# Reshaping a minibinder against a bacterial epimerase

A glutamate stands out at this site on bacterial dTDP-4-dehydrorhamnose 3,5-epimerase, placing a negative charge just past the two isoleucines that end a strand. A 90-residue minibinder is modelled against it. Every structure and effect on binding here comes from a computed prediction, and none is measured.

Target sequence: MNTSGRLKIIEFKISGLWAFSPRIFSDDRGYFFELWNKNTYKDLGLDVNFVQDNVSFSKHGVLRGLHFQNPQPQGKLITVLDGEIFDVAVDLRASSPTFGMWESIIISSQNRIQFYVPPGFAHGFLVLSNHALVHYKCTDFYCPAAETTLLWDDPDVAINWPLNNPILSKKDLEGSRLKDLPKSKLFE

Starting binder: DLDDFDLSDETKDILKDFVKEAKEEGFELESANAYDFDDMVILTLQFLYNKDDDDIEYLFGVSFFVDKDGKFKIVSVYGNVSDELLDKIK

A model of the two together, with the target as the first chain:
Amino acid sequence: MNTSGRLKIIEFKISGLWAFSPRIFSDDRGYFFELWNKNTYKDLGLDVNFVQDNVSFSKHGVLRGLHFQNPQPQGKLITVLDGEIFDVAVDLRASSPTFGMWESIIISSQNRIQFYVPPGFAHGFLVLSNHALVHYKCTDFYCPAAETTLLWDDPDVAINWPLNNPILSKKDLEGSRLKDLPKSKLFE
Amino acid sequence: DLDDFDLSDETKDILKDFVKEAKEEGFELESANAYDFDDMVILTLQFLYNKDDDDIEYLFGVSFFVDKDGKFKIVSVYGNVSDELLDKIK
């Protein structure tokens, strides 16, 4: 059985974002890795309780987001089980020096990167491969009454999406501009 | 391995120089992966580095669109990488 080294950390300039490259055990039959291990991740500084897991399947060019919940904010740990996505987090913490700024990361079934987006961020992704099977863990339950969509192509946020004509739901196409979000929807 | 991808000689030279410059700064190429994307390729280079704490390994990555003519554009940068190093591939 071949191992792919230790669990590795990816740092971001925007505070609170984390990403991890897990240890992979592989041989001629396939591979194994831990999707979540509370003790291992706590030792690296991610000490959270996840209460809900979701899976989505999306075709090439689908864009989902940018979603957040307030009240009942969610931290999310995103893993791609099959395919490749361009994943984005936008800082919605009104007192943050990086408010309205964003980070992106490529997550795939080849790089096995896990991206943690804490409460206080809007989250979304664009499917680059033919499809993507995305799993994510949430620190709080889905609450539709609290969910808000930040507009994916808000010119003030100015996310550099690698596709010009993504496929979005009606809800996501009708997302709010950052400047139009009420203060009660933003975070501290 | 950069030679495994259908890249122009100019693009290969630029990226090989970048990998060499990164190595001189203590960043080892961990992986190079490509995904087909319409008529283009997304190429991702990941680099391994350590800080003063030898028990923790860190990565940074750079992803590029590479078109059929071999021209490339940075799509994503993640991790702690200096603007000076990135300027070598702009």

Binder strand 3 pairs with the backbone of target Ile9, while binder Tyr49 and Lys51 meet that glutamate, Glu11. Each candidate is compared with the baseline, the best design so far.

## Candidate 1

Alanine in place of Tyr58 gives a large loss in predicted affinity. The strand 3 tyrosine rests on target Ile9 and Glu11, and without its ring the binder finds no reliable placement. The ring probably helps seat the strand, and it stays.

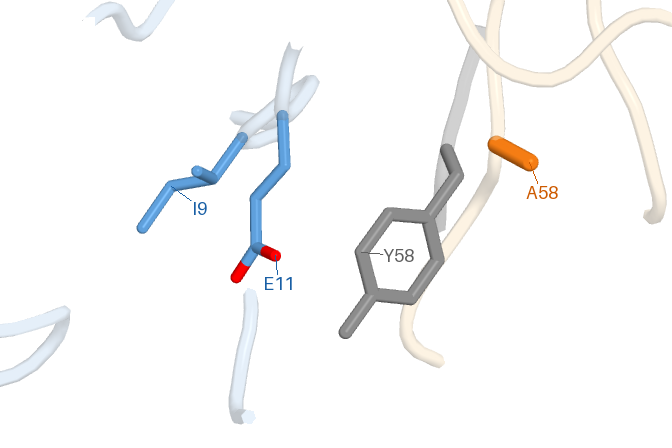
Alanine (orange, new) in place of Tyr58 (gray, old), beside target Ile9 and Glu11 (blue). Throughout, dashed lines are the polar contacts of just the one model drawn; only those that persist from model to model count as bonds in the text.

## Candidate 2

With arginine in place of Glu30 and phenylalanine in place of Tyr35, binding is expected to fall sharply. Both sit on strand 1. Arg30 brings a like charge near target Lys8, while Phe35 loses the tyrosine's hydrogen bond to the target Gln110 backbone. Either could hurt, and neither is kept.

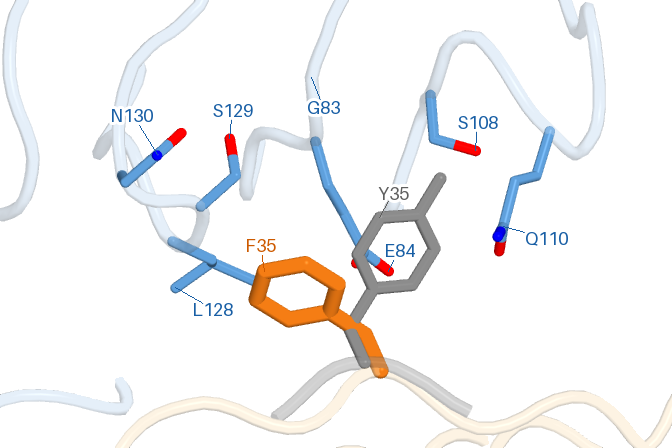
Phenylalanine in place of Tyr35, with target Glu84, Gln110, Leu128 and Ser129.

## Candidate 3

Predicted affinity with lysine in place of Phe37 and aspartate in place of Ser76 stands about level with the baseline. Position 37, on strand 1, gives up target His60, Leu128 and Leu163. On strand 4, Asp76 adds contact with target Phe86, Ile105 and Ile106, so the effects may cancel. The baseline is unchanged.

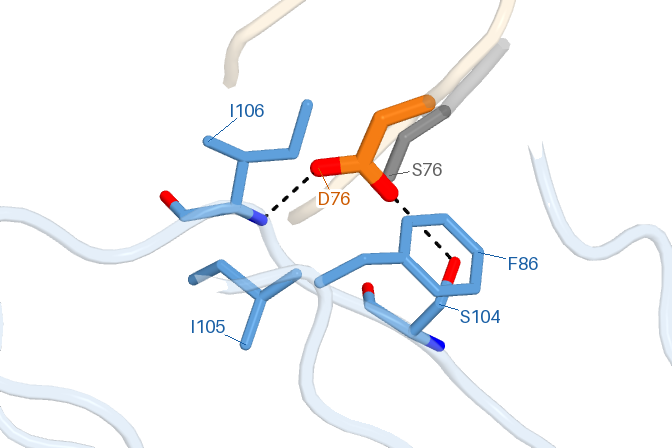
Aspartate in place of Ser76, with target Phe86, Ser104, Ile105 and Ile106.

## Candidate 4

Tyrosine in place of Glu57 and valine in place of Tyr78 give a loss in predicted affinity. Position 57 keeps its contacts, but on strand 4 valine seems too short to reach target Ile10, Ile105 and Ile113 as the ring does. The binder shifts and loses hydrogen bonds to target Glu11. Both substitutions are dropped.

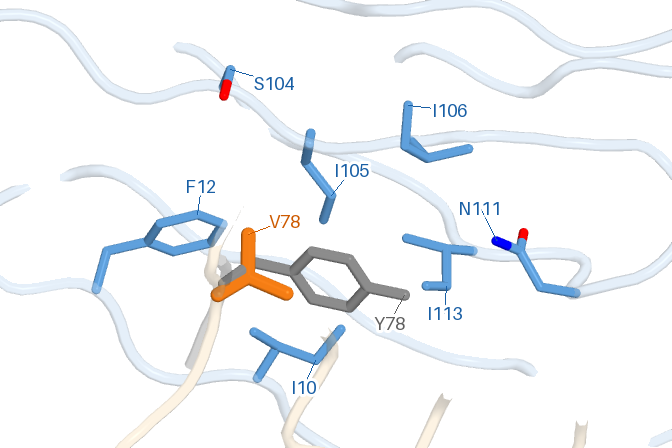
Valine in place of Tyr78, with target Ile10, Ser104, Ile105 and Ile113.

## Candidate 5

With arginine in place of Tyr35 and asparagine in place of Ser76, binding is expected to rise. Arg35 trades the hydrogen bond to target Gln110 for a salt bridge with Glu84. Asn76 still bonds to target Ser104 and also reaches Phe86, Ile105 and Ile106. Either may contribute, and both enter the baseline.

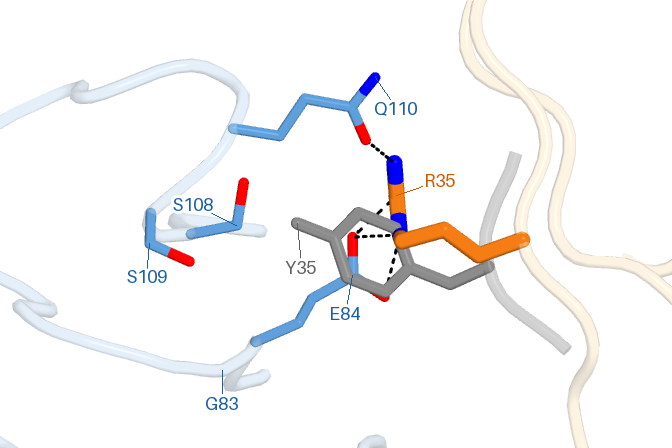
Arginine in place of Tyr35, with target Glu84, Ser108 and Gln110.

## Candidate 6

Predicted affinity with leucine in place of Val75 stands above the baseline. The strand 4 valine touches target Pro162, whereas leucine also reaches Phe86 and bonds through its backbone to Asn160. The longer side chain probably fills this nonpolar patch better, and it is carried forward.

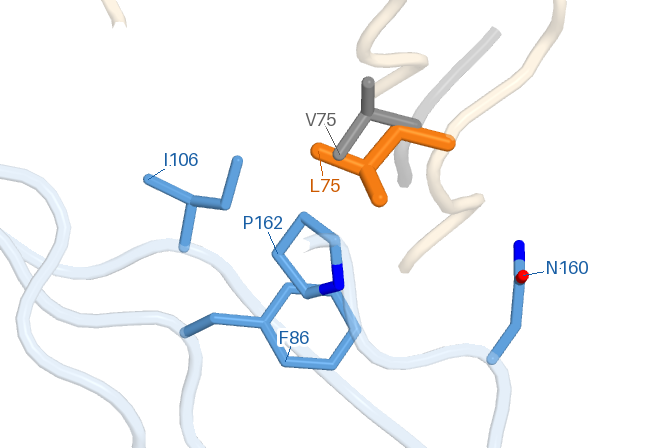
Leucine in place of Val75, with target Phe86, Asn160 and Pro162.

## Candidate 7

Serine in place of Glu57 and phenylalanine in place of Tyr78 give a large predicted loss. Serine preserves strand pairing but gives up packing against target Arg6 and Lys8, along with the Lys8 salt bridge. Phe78 retains target Ile105 but loses Ile10. The baseline holds.

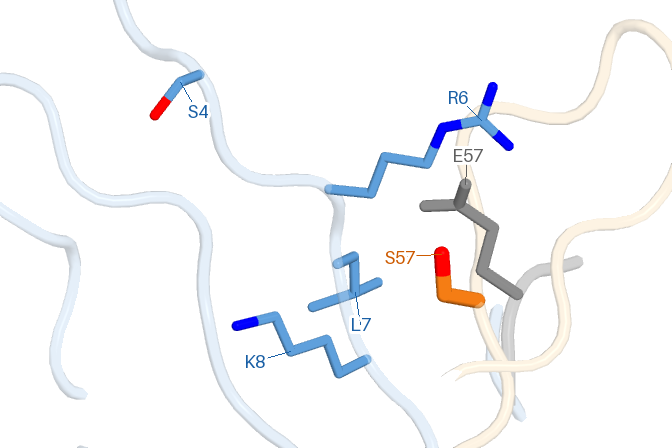
Serine in place of Glu57, with target Arg6, Leu7 and Lys8.

## Candidate 8

With tyrosine in place of Arg35, serine of Glu57, arginine of Phe65 and phenylalanine of Tyr78, binding is expected to drop steeply. Salt bridges to target Glu84 and Lys8 disappear, and position 65 on strand 3 exchanges packing against target Pro162 for a hydrogen bond. Phe78 keeps the tyrosine's contacts here, making the lost charge pairs a plausible cause. Nothing is kept.

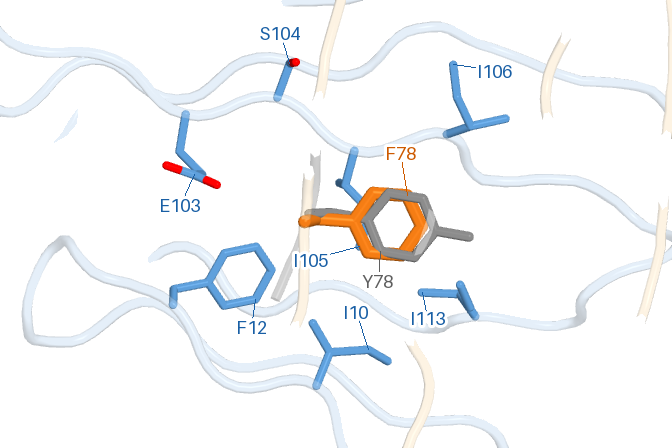
Phenylalanine in place of Tyr78, with target Ile10 and Ile105.

## Candidate 9

Predicted affinity with glutamine in place of Phe37, isoleucine of Glu57, and phenylalanine of both Leu59 and Tyr78 stands far below the baseline. The binder moves, and positions 57 and 59 both lose their backbone bonds to target Ile9. Phe59 leaves target Lys8 and Ile10 for Phe12 and Ile105. Broken strand pairing likely contributes, and the set is discarded.

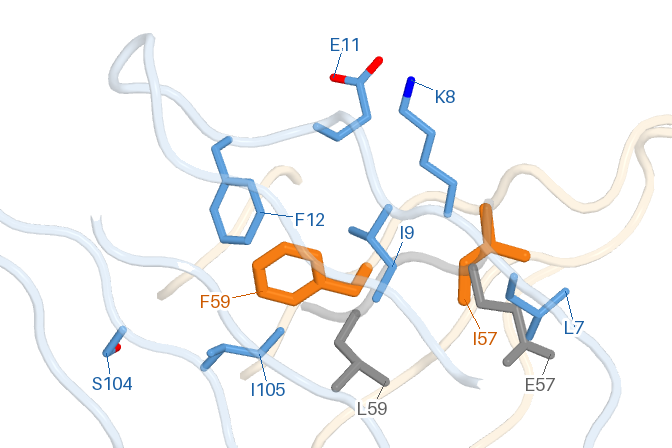
Isoleucine in place of Glu57 and phenylalanine in place of Leu59, with the old binder laid onto the new pose near target Lys8, Ile9, Phe12 and Ile105.

## Candidate 10

Isoleucine in place of Asp38, aspartate of Glu57, methionine of Leu59 and tyrosine of Asn76 give a large predicted loss. Loop residue 38 stops hydrogen bonding to target His60, Asp57 moves the salt bridge from target Lys8 to Arg6, and Tyr76 bonds to target Asn160 instead of Ser104. Strand pairing survives, and no single cause stands out. The baseline remains.

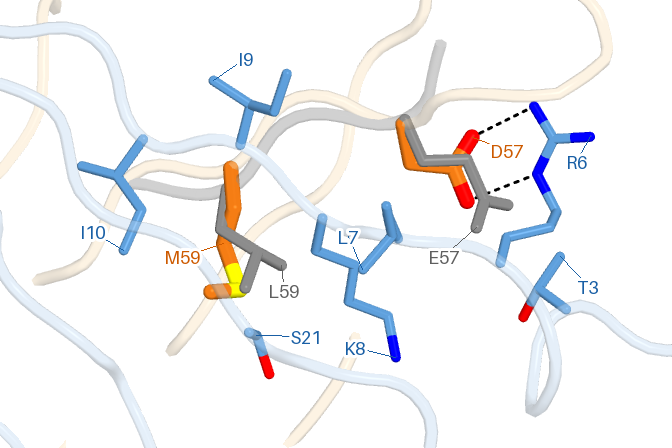
Aspartate in place of Glu57 and methionine in place of Leu59, with target Arg6, Lys8, Ile9 and Ile10.

## Candidate 11

With aspartate in place of Gln46 and tryptophan in place of Leu59, binding is expected to fall sharply. Position 46, on strand 2, goes from grazing target Ile113 to no lasting contact. Trp59 keeps target Lys8 and Ile10 and adds Ile113, yet loses the backbone bond to Ile9, perhaps because its bulk pries the strands apart. Neither is kept.

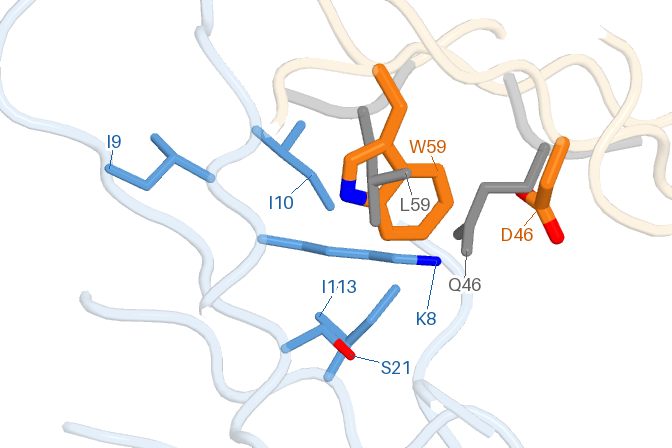
Tryptophan in place of Leu59 and aspartate in place of Gln46, with target Lys8, Ile9, Ile10 and Ile113.

## Candidate 12

Predicted affinity with phenylalanine in place of Arg35 and lysine in place of Phe37 stands below the baseline. Phe35 covers the same residues as arginine but cannot pair with the charge of target Glu84. Lys37 gains a hydrogen bond to target Asn130 while leaving Leu128, Pro162 and Leu163. Both are dropped.

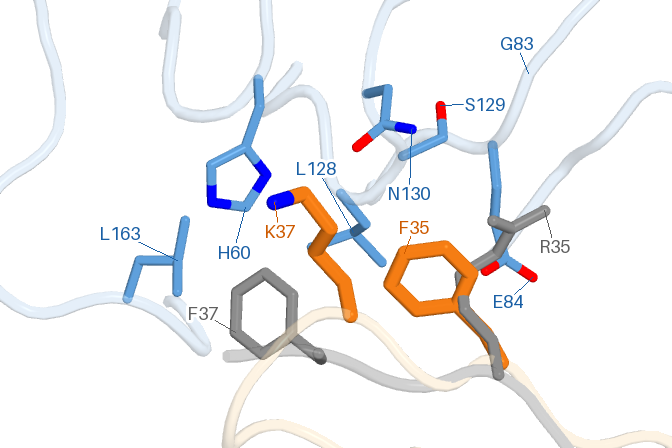
Phenylalanine in place of Arg35 and lysine in place of Phe37, with target His60, Glu84, Leu128 and Asn130.

## Candidate 13

Isoleucine in place of Phe65, tyrosine of Phe72, leucine of Ile74 and serine of Asn76 give a gain in predicted affinity. Ile65 still rests on target Pro162. On strand 4, Tyr72 makes no lasting contact, Leu74 gains a backbone bond to target Asn160, and Ser76 leaves target Phe86 but bonds to both backbone and side chain of Ser104. These bonds may explain the gain, though no substitution is isolated. All four enter the baseline.

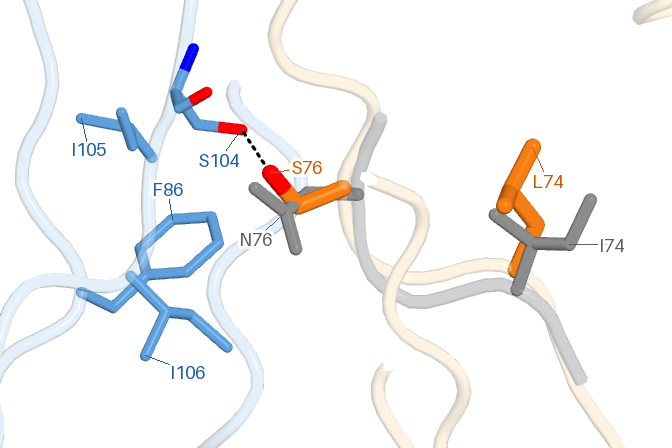
Serine in place of Asn76 and leucine in place of Ile74, with target Phe86, Ser104, Ile105 and Ile106.

## Candidate 14

With glutamate in place of Leu59 and glycine in place of Asp83, binding is expected to drop steeply. Glu59 keeps strand pairing but leaves target Lys8 and sets a charge against nonpolar Ile10, probably at a cost. Gly83 removes a salt bridge to target Lys13 and may loosen binder helix 2. The baseline holds.

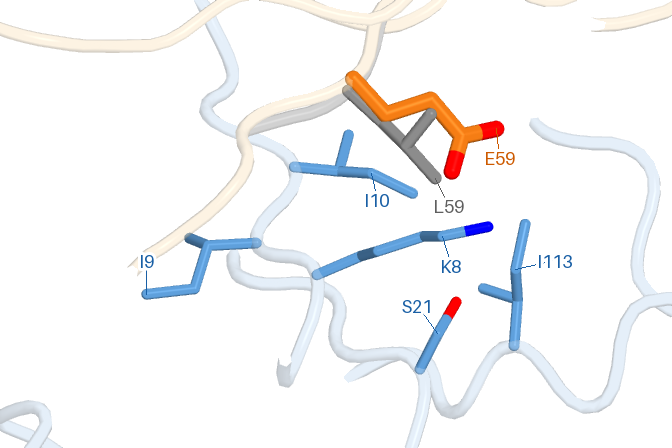
Glutamate in place of Leu59, with target Lys8, Ile9 and Ile10.

## Candidate 15

Predicted affinity with leucine in place of Tyr49, isoleucine of Lys51, glutamate of Leu59 and threonine of Asn80 stands far below the baseline. Target Glu11 loses its hydrogen bond from strand 2 and its salt bridge from the following loop, though binder Thr80 preserves a backbone bond to it. Glu59 again lies against target Ile10, so the blame may be shared. None is kept.

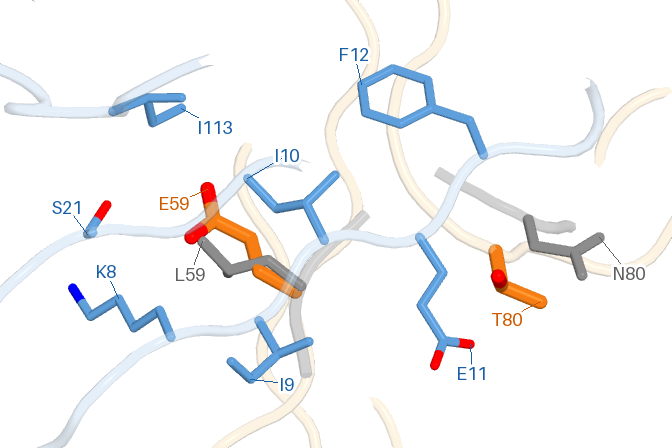
Glutamate in place of Leu59 and threonine in place of Asn80, with target Lys8, Ile10 and Glu11.

## Candidate 16

Threonine in place of Arg35 leaves predicted affinity about the same. A hydrogen bond and packing against target Glu84 replace the salt bridge and the bond to target Gln110. A positive charge therefore seems dispensable here, though the baseline retains arginine.

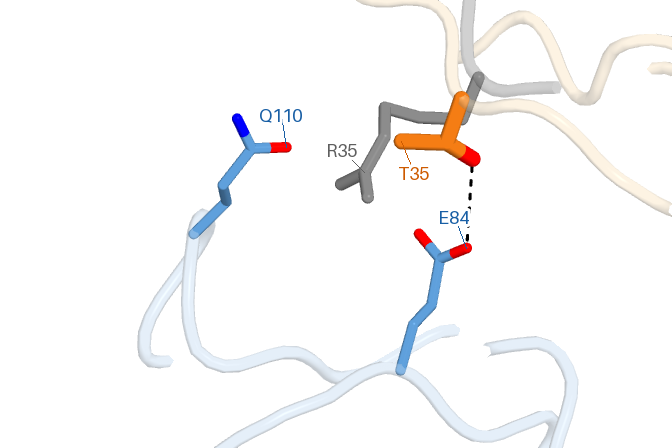
Threonine in place of Arg35, with target Glu84 and Gln110.

## Candidate 17

With arginine in place of Tyr58, leucine of Ile65, tryptophan of Tyr78 and tyrosine of Leu86, binding is expected to fall. Arg58 gains a salt bridge to target Glu11 but gives up packing against Ile9. Leu65 keeps target Pro162, Trp78 adds target Ile106, and Tyr86 in helix 2 makes no lasting contact. Candidate 1 suggests that the missing ring at 58 contributes. The set is dropped.

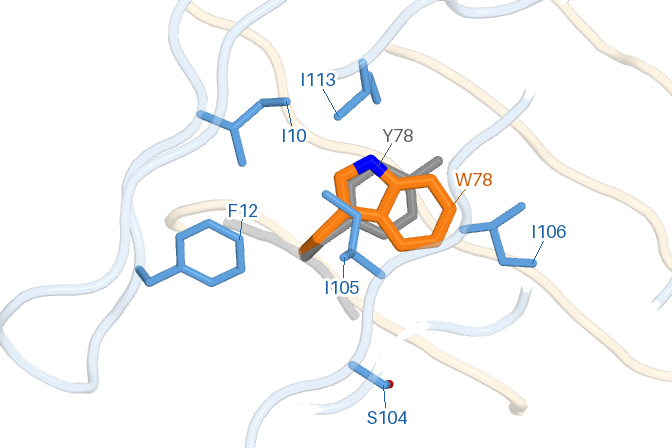
Tryptophan in place of Tyr78, with target Ile10, Phe12, Ile105 and Ile106.

## The resulting design

Candidate 13 is the best overall, with a confidently modelled interface and predicted binding far above the start. It differs from the starting binder by Arg35, Ile65, Tyr72, Leu74 and Leu75.

Final binder: DLDDFDLSDETKDILKDFVKEAKEEGFELESANARDFDDMVILTLQFLYNKDDDDIEYLFGVSFIVDKDGKYKLLSVYGNVSDELLDKIK

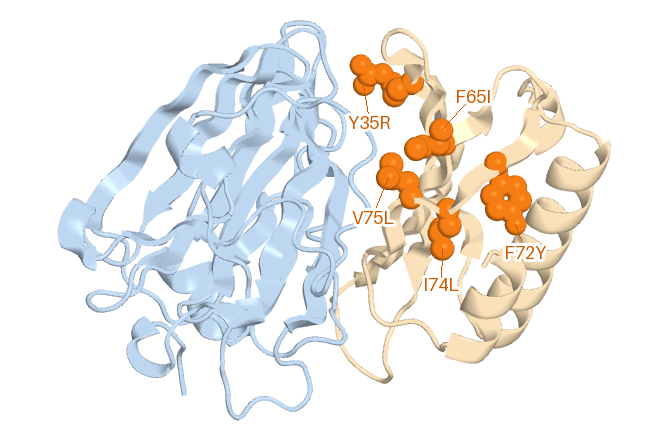
The final complex, with the target pale blue, the binder pale orange and side chains that differ from the start as orange spheres.

## What this target wants

The predictions favor a binder whose positions 57 and 59 pair with the backbone of target Ile9. Along that strand they prefer glutamate at 57 beside target Arg6 and Lys8, tyrosine at 58 over target Ile9, and leucine at 59 against target Ile10. Of these, only Tyr58 is tested alone.

On strand 4, they favor leucine at 75 spanning target Phe86 and Pro162, a small hydrogen-bonding residue at 76 facing target Ser104, and tyrosine at 78 against target Ile10 and Ile105. Position 35 can meet target Glu84 with either arginine or threonine.

The clearest thing to avoid is removing the ring at 58. Combined substitutions also argue, less directly, against aromatic bulk or negative charge at 59, a small side chain at 78, phenylalanine at 35, and nonpolar residues at 49 and 51 that deprive target Glu11 of its polar side-chain partners.